A leucine sits beside two glutamates on a helix of the target, offering a hydrophobic foothold amid charged side chains. The target is a gamma-glutamylcyclotransferase AIG2-like domain-containing protein from Cyanophyceae, and the binder is an antibody Fv.

Target sequence: MKYIKVFVYGTLKPGEVNYQFYCAEYVVHFFPAVAKGVLYKLPIGYPAMTKGDSNVHGFVLLFKNPLVLSELDKLEDYHPKRSPEKNEYQRQIINTFSSDGKYLGKAWSYLMSQERVELLGSQILPGGLWKP

Starting design: VH: DVQLQESGPSLVKPSQTLSLTCSVTGDSVAQRLWSWIRKFPGNRLEYMGYVLSNGKTRYNPSLKSRISITRDTSKNQYYLDLNSVTTEDTATYYCANGALAYWGQGTLVTVSA VL: DIVLTQSPATLSVTPGNSVSLSCRASQSVSKHLHWYQQKSHESPRLLIKFASTLESGIPSRFSGSGSGTDFTLSINSVETEDFGMYFCQQDKSFPLTFGGGTKLEIK

Co-folded model of the target and the binder:
Amino acid sequence: MKYIKVFVYGTLKPGEVNYQFYCAEYVVHFFPAVAKGVLYKLPIGYPAMTKGDSNVHGFVLLFKNPLVLSELDKLEDYHPKRSPEKNEYQRQIINTFSSDGKYLGKAWSYLMSQERVELLGSQILPGGLWKP
Amino acid sequence: DVQLQESGPSLVKPSQTLSLTCSVTGDSVAQRLWSWIRKFPGNRLEYMGYVLSNGKTRYNPSLKSRISITRDTSKNQYYLDLNSVTTEDTATYYCANGALAYWGQGTLVTVSA
Amino acid sequence: DIVLTQSPATLSVTPGNSVSLSCRASQSVSKHLHWYQQKSHESPRLLIKFASTLESGIPSRFSGSGSGTDFTLSINSVETEDFGMYFCQQDKSFPLTFGGGTKLEIK
């Protein structure tokens, strides 16, 4: 069985506001995970991860239905044929790890550029954990 | 509190380089995105460009080869150079942070023979 | 470049009345639209960020609404200190751009 894996670190995490609207009906399984990056709180109130070497804490969500990515793309303002500069978040494949550093495989995730987080005046979250 | 203050000459002759300094207190020039904006007579605002925390710059295409933004992180200052000025560059110049929430007081630069 | 068109260019109002200022973007800026006030000989002052979030220290008579291409700044019960220029600004796409402004003046 081939699943679609999505690493989430913000409003799509189990227990967060967008999980119920976009994920809960379709998710088959989820587990805690860590990705390499830097986590920011945007002034608008939601988080963004950039590329980087710090730990960002979240979950891997598993889905059977590929249409979930289309809906998540709409939420994250990602369009695959549009210039990456025009997207709010860029969907890309990342590596995921357990809390003790074991490799858990690849997953989709939504990242923001360093330029964008700085232009918005975002605040770094040095612990890599977003709490609303 | 973050404070920004522009300094430099108020009069520049055509064809010369307009050079301004922004002095920043209460935050680090090395750790944030910093901006230059100008306001022309008639209340038109133009975003000129920025410098990132890693030193990379991006400039409004309208200014392309004429603009340079640099910084001196040891002095906590960043700079604007605008080359080959004409009277059309007469404006009030502002420095500001990346979110444009904190602005300097502005400095009027007149380009005149 | 994203063009921001503000209307009206000038708005005359008697203090105590309410007004609305319009900003229209040439393409969607989502919620990345901000409002500024600028009085004579002063720097721009951020009023509303991200279409509808009131900046700290700004009176609650200011409010913003909209998303995408159509945005409104509302001032409930205009006070004499509110007269001046109002600009919208987008930071969805580089270069950042400003509207042409609305002058709010006493009727």

Binder residues are marked HC (heavy chain) or LC (light chain), and numbering runs sequentially along each chain instead of following an antibody scheme. All structures and binding effects here come from computation, not experiment. Each mutant is built on, and compared with, the best design so far, called the reference.

LC Leu96, in CDR-L3, rests against the target's Leu119, so what follows from changing LC Leu96 to Phe? Predicted affinity falls sharply. The mutant cannot be placed reliably on the target, perhaps because the rigid ring needs more room than this spot allows.

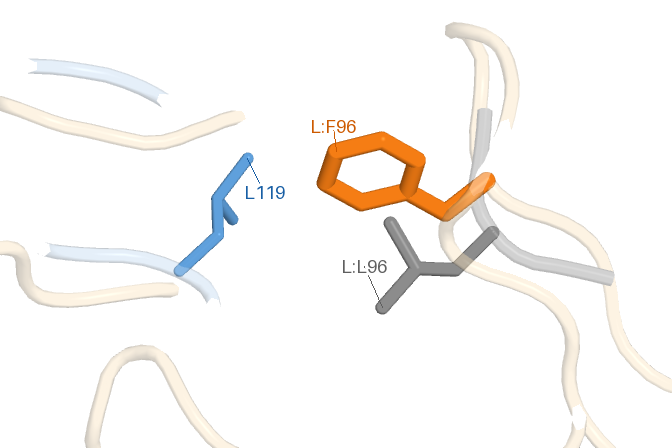
LC Leu96 to Phe near target Leu119, with the old side chain gray, the new one orange and the target blue. The close-ups each come from a single predicted structure, whose polar contacts are dashed; the discussion ignores those that don't recur across predictions.

In CDR-H2, HC Leu52 lies against target Glu115 and Glu118. How does HC Leu52 to Glu fare? It is a far poorer predicted binder, with no dependable model of the complex. A carboxylate placed beside two others probably repels them.

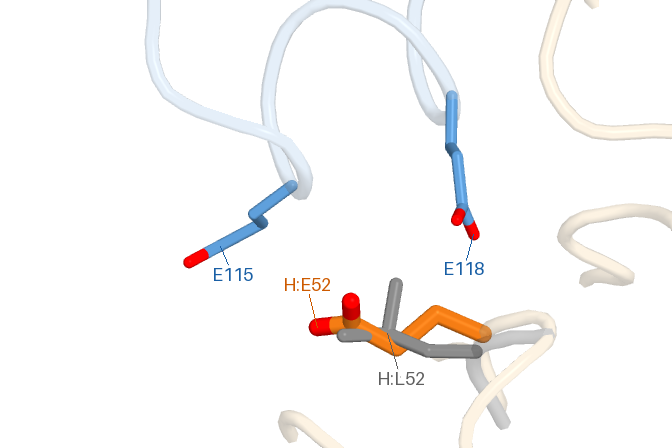
HC Leu52 to Glu, with target Glu115 and Glu118.

What about HC Leu33 to Gln, in CDR-H1, where the leucine touches target Glu118 and Leu119? The substitution is predicted to destabilize the complex severely. No trustworthy pose emerges, but a polar amide is plausibly a poor replacement for hydrocarbon against the target's leucine.

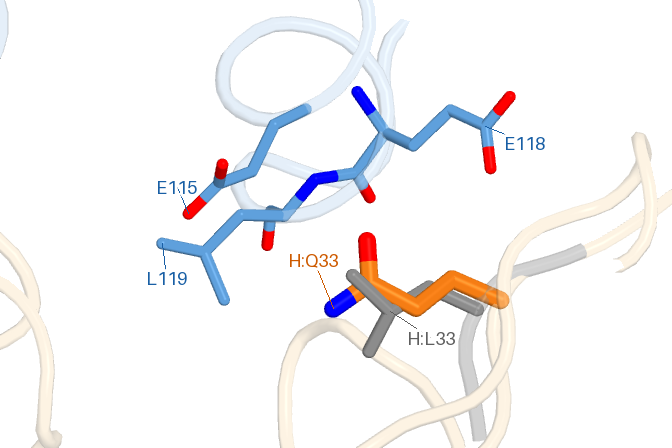
HC Leu33 to Gln, with target Glu115, Glu118 and Leu119.

Back at the leucine that meets target Glu115 and Glu118, what does HC Leu52 to Arg do? Predicted affinity rises, and this mutant becomes the reference. The arginine lies along target Gln114 and Glu115 and forms a salt bridge with Glu118, while HC Ala99 gains a backbone-to-backbone hydrogen bond with target Leu119. Charge complementarity would explain why arginine and glutamate have opposite effects here.

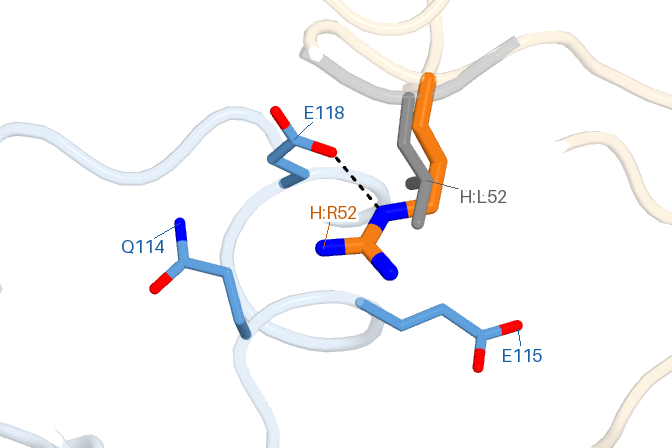
HC Leu52 to Arg, with target Gln114, Glu115 and Glu118.

That backbone bond is the only contact of HC Ala99, in CDR-H3. Does HC Ala99 to His make a difference? Predicted affinity stays about level, so alanine remains. Histidine keeps the bond and reaches target Leu120 and Gly121, and LC Lys31 now meets target Ile44. Extra contacts need not bring a net gain.

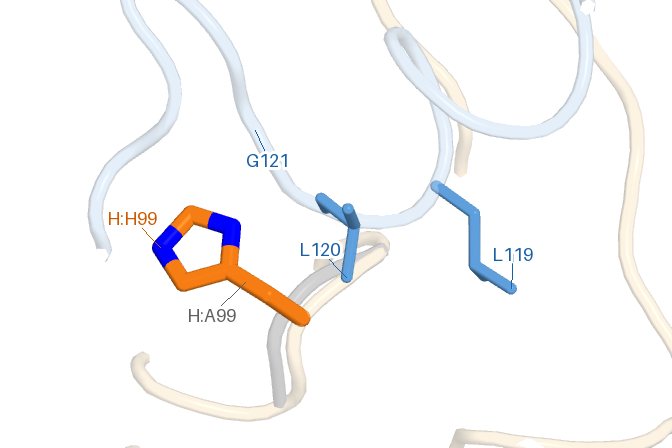
HC Ala99 to His, with target Leu119, Leu120 and Gly121.

HC Arg58, in CDR-H2, forms salt bridges with target Glu85 and Glu115. What is the effect of HC Arg58 to Lys? It is predicted to be harmless, though it is not adopted. Lysine pairs only with Glu115, which suggests that the bridge to Glu85 is dispensable.

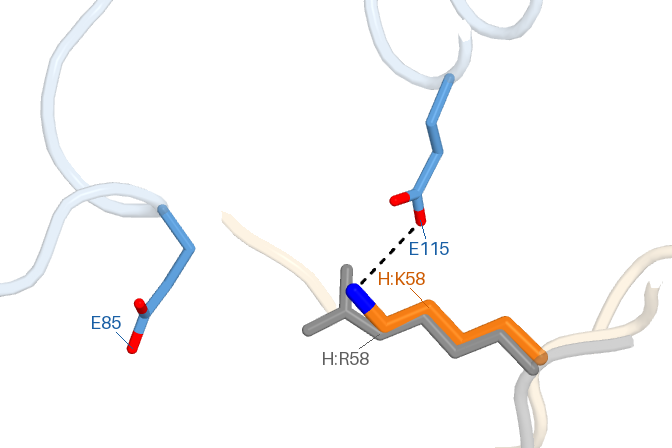
HC Arg58 to Lys, with target Glu85 and Glu115.

How does the complex respond to LC Phe50 to Trp, where the CDR-L2 ring covers Pro43 and Ile44 in a target loop? The mutant is about as good a predicted binder as the reference, which stands. Tryptophan touches the same residues, so either aromatic ring seems sufficient for this hydrophobic patch.

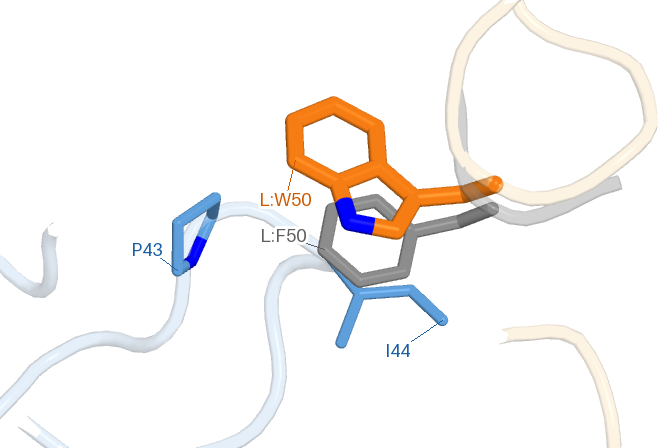
LC Phe50 to Trp, with target Pro43 and Ile44.

LC Asp91, in CDR-L3, hydrogen-bonds through its backbone to target Arg116. What happens on changing LC Asp91 to Gly? Predicted affinity falls. Glycine only grazes Arg116, and LC His32 loses its own hydrogen bond to that residue, although HC Arg52 gains packing against target Glu118. Glycine's flexibility may loosen the loop, so side-chain identity can matter even where the backbone makes the contact.

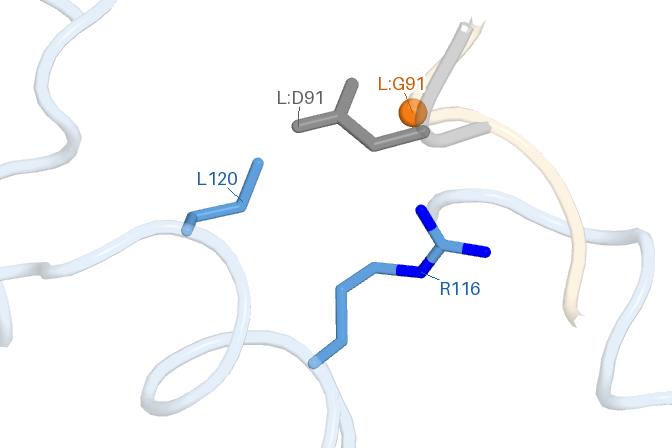
LC Asp91 to Gly, with target Arg116 and Leu120.

In CDR-H2, HC Tyr50 hydrogen-bonds to target Glu115 and presses against both it and Leu119. Where does HC Tyr50 to Arg lead? It is predicted to be very harmful, and the binding geometry becomes uncertain. Arginine could in principle pair with the glutamate, but it probably cannot reproduce the fit of a flat ring bearing a well-placed hydroxyl.

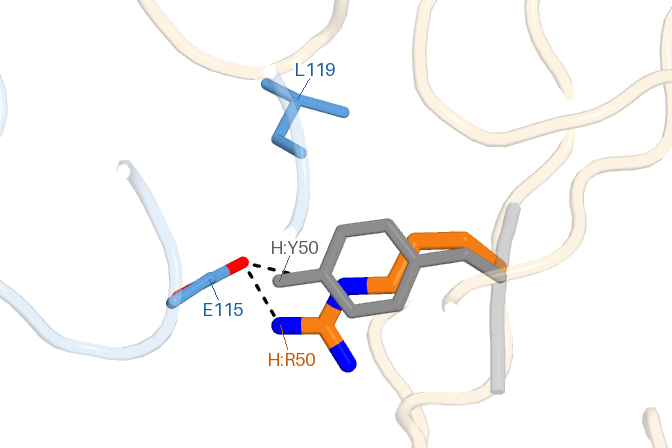
HC Tyr50 to Arg, with target Glu115 and Leu119.

LC Lys92, in CDR-L3, forms a salt bridge with target Asp77 and a hydrogen bond to the backbone of target Lys86, yet sits near the target's positive Arg82. How does the balance shift with LC Lys92 to Asn? The result is a much poorer predicted binder. Asparagine makes only a backbone hydrogen bond to target Arg116, and HC Arg58 loses its bridge to target Glu85. The lysine's attractions apparently outweigh the nearby repulsion.

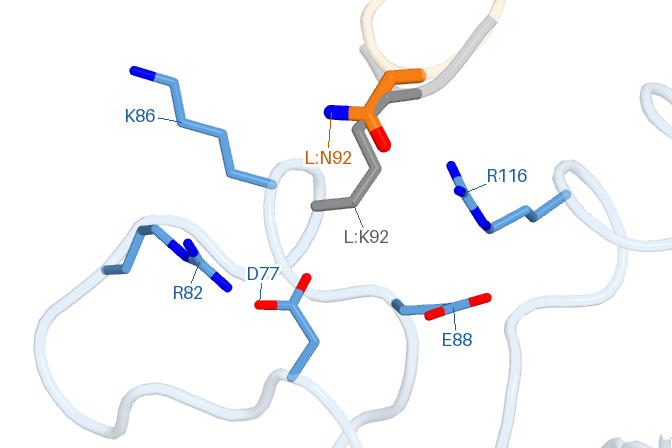
LC Lys92 to Asn, with target Asp77, Arg82, Lys86, Glu88 and Arg116.

What comes of LC Pro95 to Arg, at a CDR-L3 position with no lasting target contact? The substitution is predicted to stabilize the complex, and it joins HC Arg52 in the reference. The new arginine has no lasting contact either. However, neighboring LC Phe94 now leans on target Glu85 and Glu115, and HC Arg52 on Glu118, while LC His32 and LC Asp91 lose their hydrogen bonds to target Arg116. Replacing proline may let the loop settle differently, or the added charge may suit the acidic surface; the contacts do not settle which.

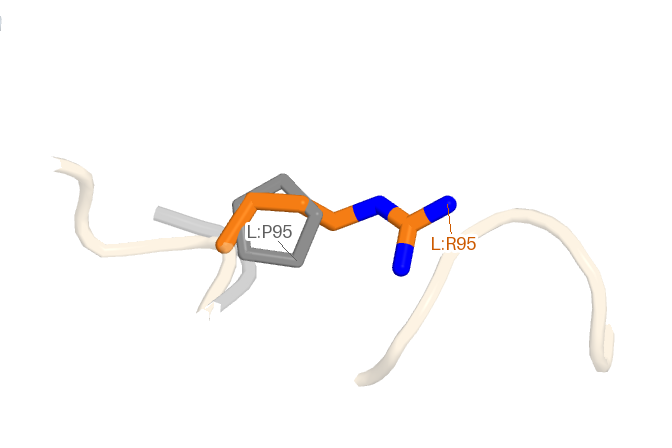
LC Pro95 to Arg, with no target residue close enough to be drawn.

With HC Arg58 still bridging target Glu85 and Glu115, how does HC Arg58 to Tyr compare? Predicted affinity drops steeply. Tyrosine finds no stable partner on the target. Since lysine is tolerated here, the likely requirement is a positive charge within reach of Glu115.

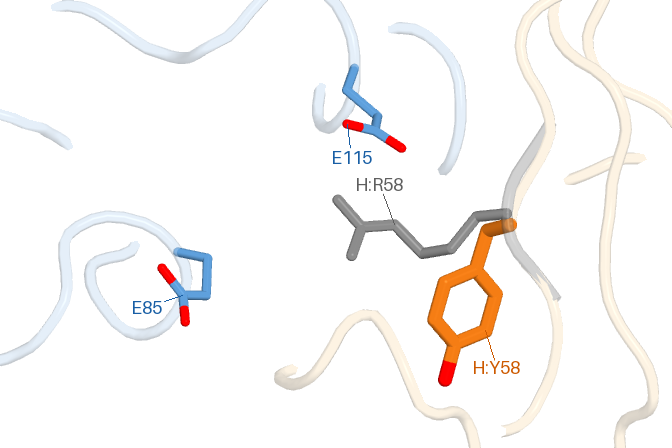
HC Arg58 to Tyr, with target Glu85 and Glu115.

LC Ser30, in CDR-L1, just brushes target Glu88. Does LC Ser30 to Gln alter anything? It is predicted to be neutral, and serine stays. The longer side chain reaches target Asp77, but this contact appears to add little.

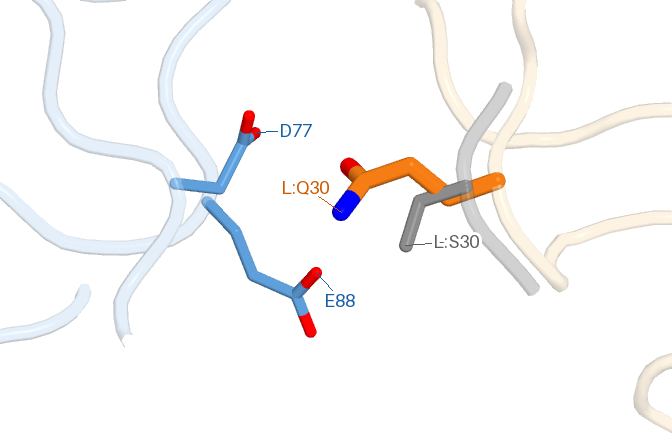
LC Ser30 to Gln, with target Asp77 and Glu88.

LC Lys92 still engages target Asp77 and the Lys86 backbone near Arg82, and its own backbone now bonds to target Arg116. What does LC Lys92 to Arg bring? Predicted affinity is essentially unchanged, so the reference keeps lysine. Arginine preserves these interactions and adds packing against target Glu88, but also brings its charge near Arg116. Either long, positive side chain seems to serve where asparagine does not.

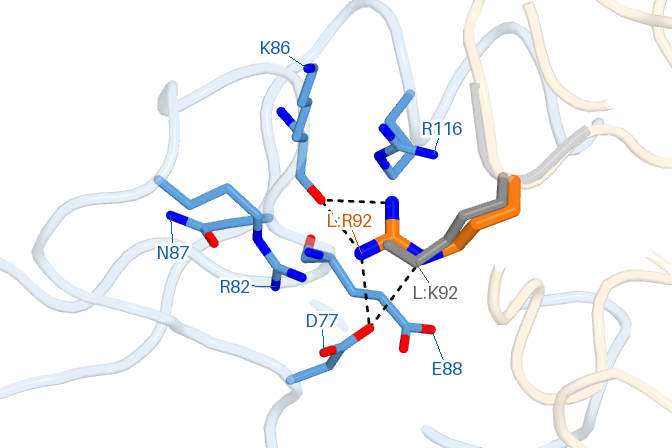
LC Lys92 to Arg, with target Asp77, Arg82, Lys86, Asn87, Glu88 and Arg116.

The best design overall carries HC Leu52 to Arg and LC Pro95 to Arg, and it is a far better predicted binder than the starting design.

Final design: VH: DVQLQESGPSLVKPSQTLSLTCSVTGDSVAQRLWSWIRKFPGNRLEYMGYVRSNGKTRYNPSLKSRISITRDTSKNQYYLDLNSVTTEDTATYYCANGALAYWGQGTLVTVSA VL: DIVLTQSPATLSVTPGNSVSLSCRASQSVSKHLHWYQQKSHESPRLLIKFASTLESGIPSRFSGSGSGTDFTLSINSVETEDFGMYFCQQDKSFRLTFGGGTKLEIK

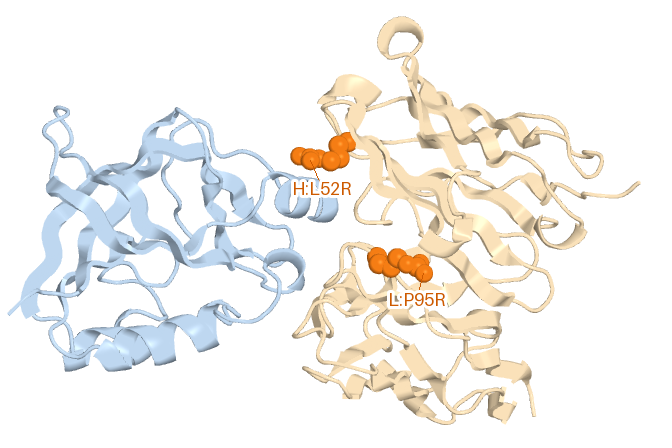
The final complex, with the target pale blue, the binder pale orange and the side chains that differ from the start as orange spheres.

For this target, the predictions favor snug hydrophobic packing around Leu119, with positive charges facing the nearby acidic residues. The packing comes from leucines at HC 33 and LC 96 and from HC Tyr50, which also hydrogen-bonds to target Glu115. LC Phe94 joins this cluster in the final model, and Phe or Trp at LC 50 covers target Pro43 and Ile44. The favored charges are Arg at HC 52 for target Glu118, Arg or Lys at HC 58 for Glu115, and Lys or Arg at LC 92 for Asp77. Arg is also preferred to Pro at LC 95, apparently for indirect reasons.

The predictions argue against an acid at HC 52, loss of charge at HC 58 or LC 92, and glycine at LC 91. Around target Leu119, they disfavor the bulk of Phe at LC 96, the polarity of Gln at HC 33, and Arg in place of the ring at HC 50.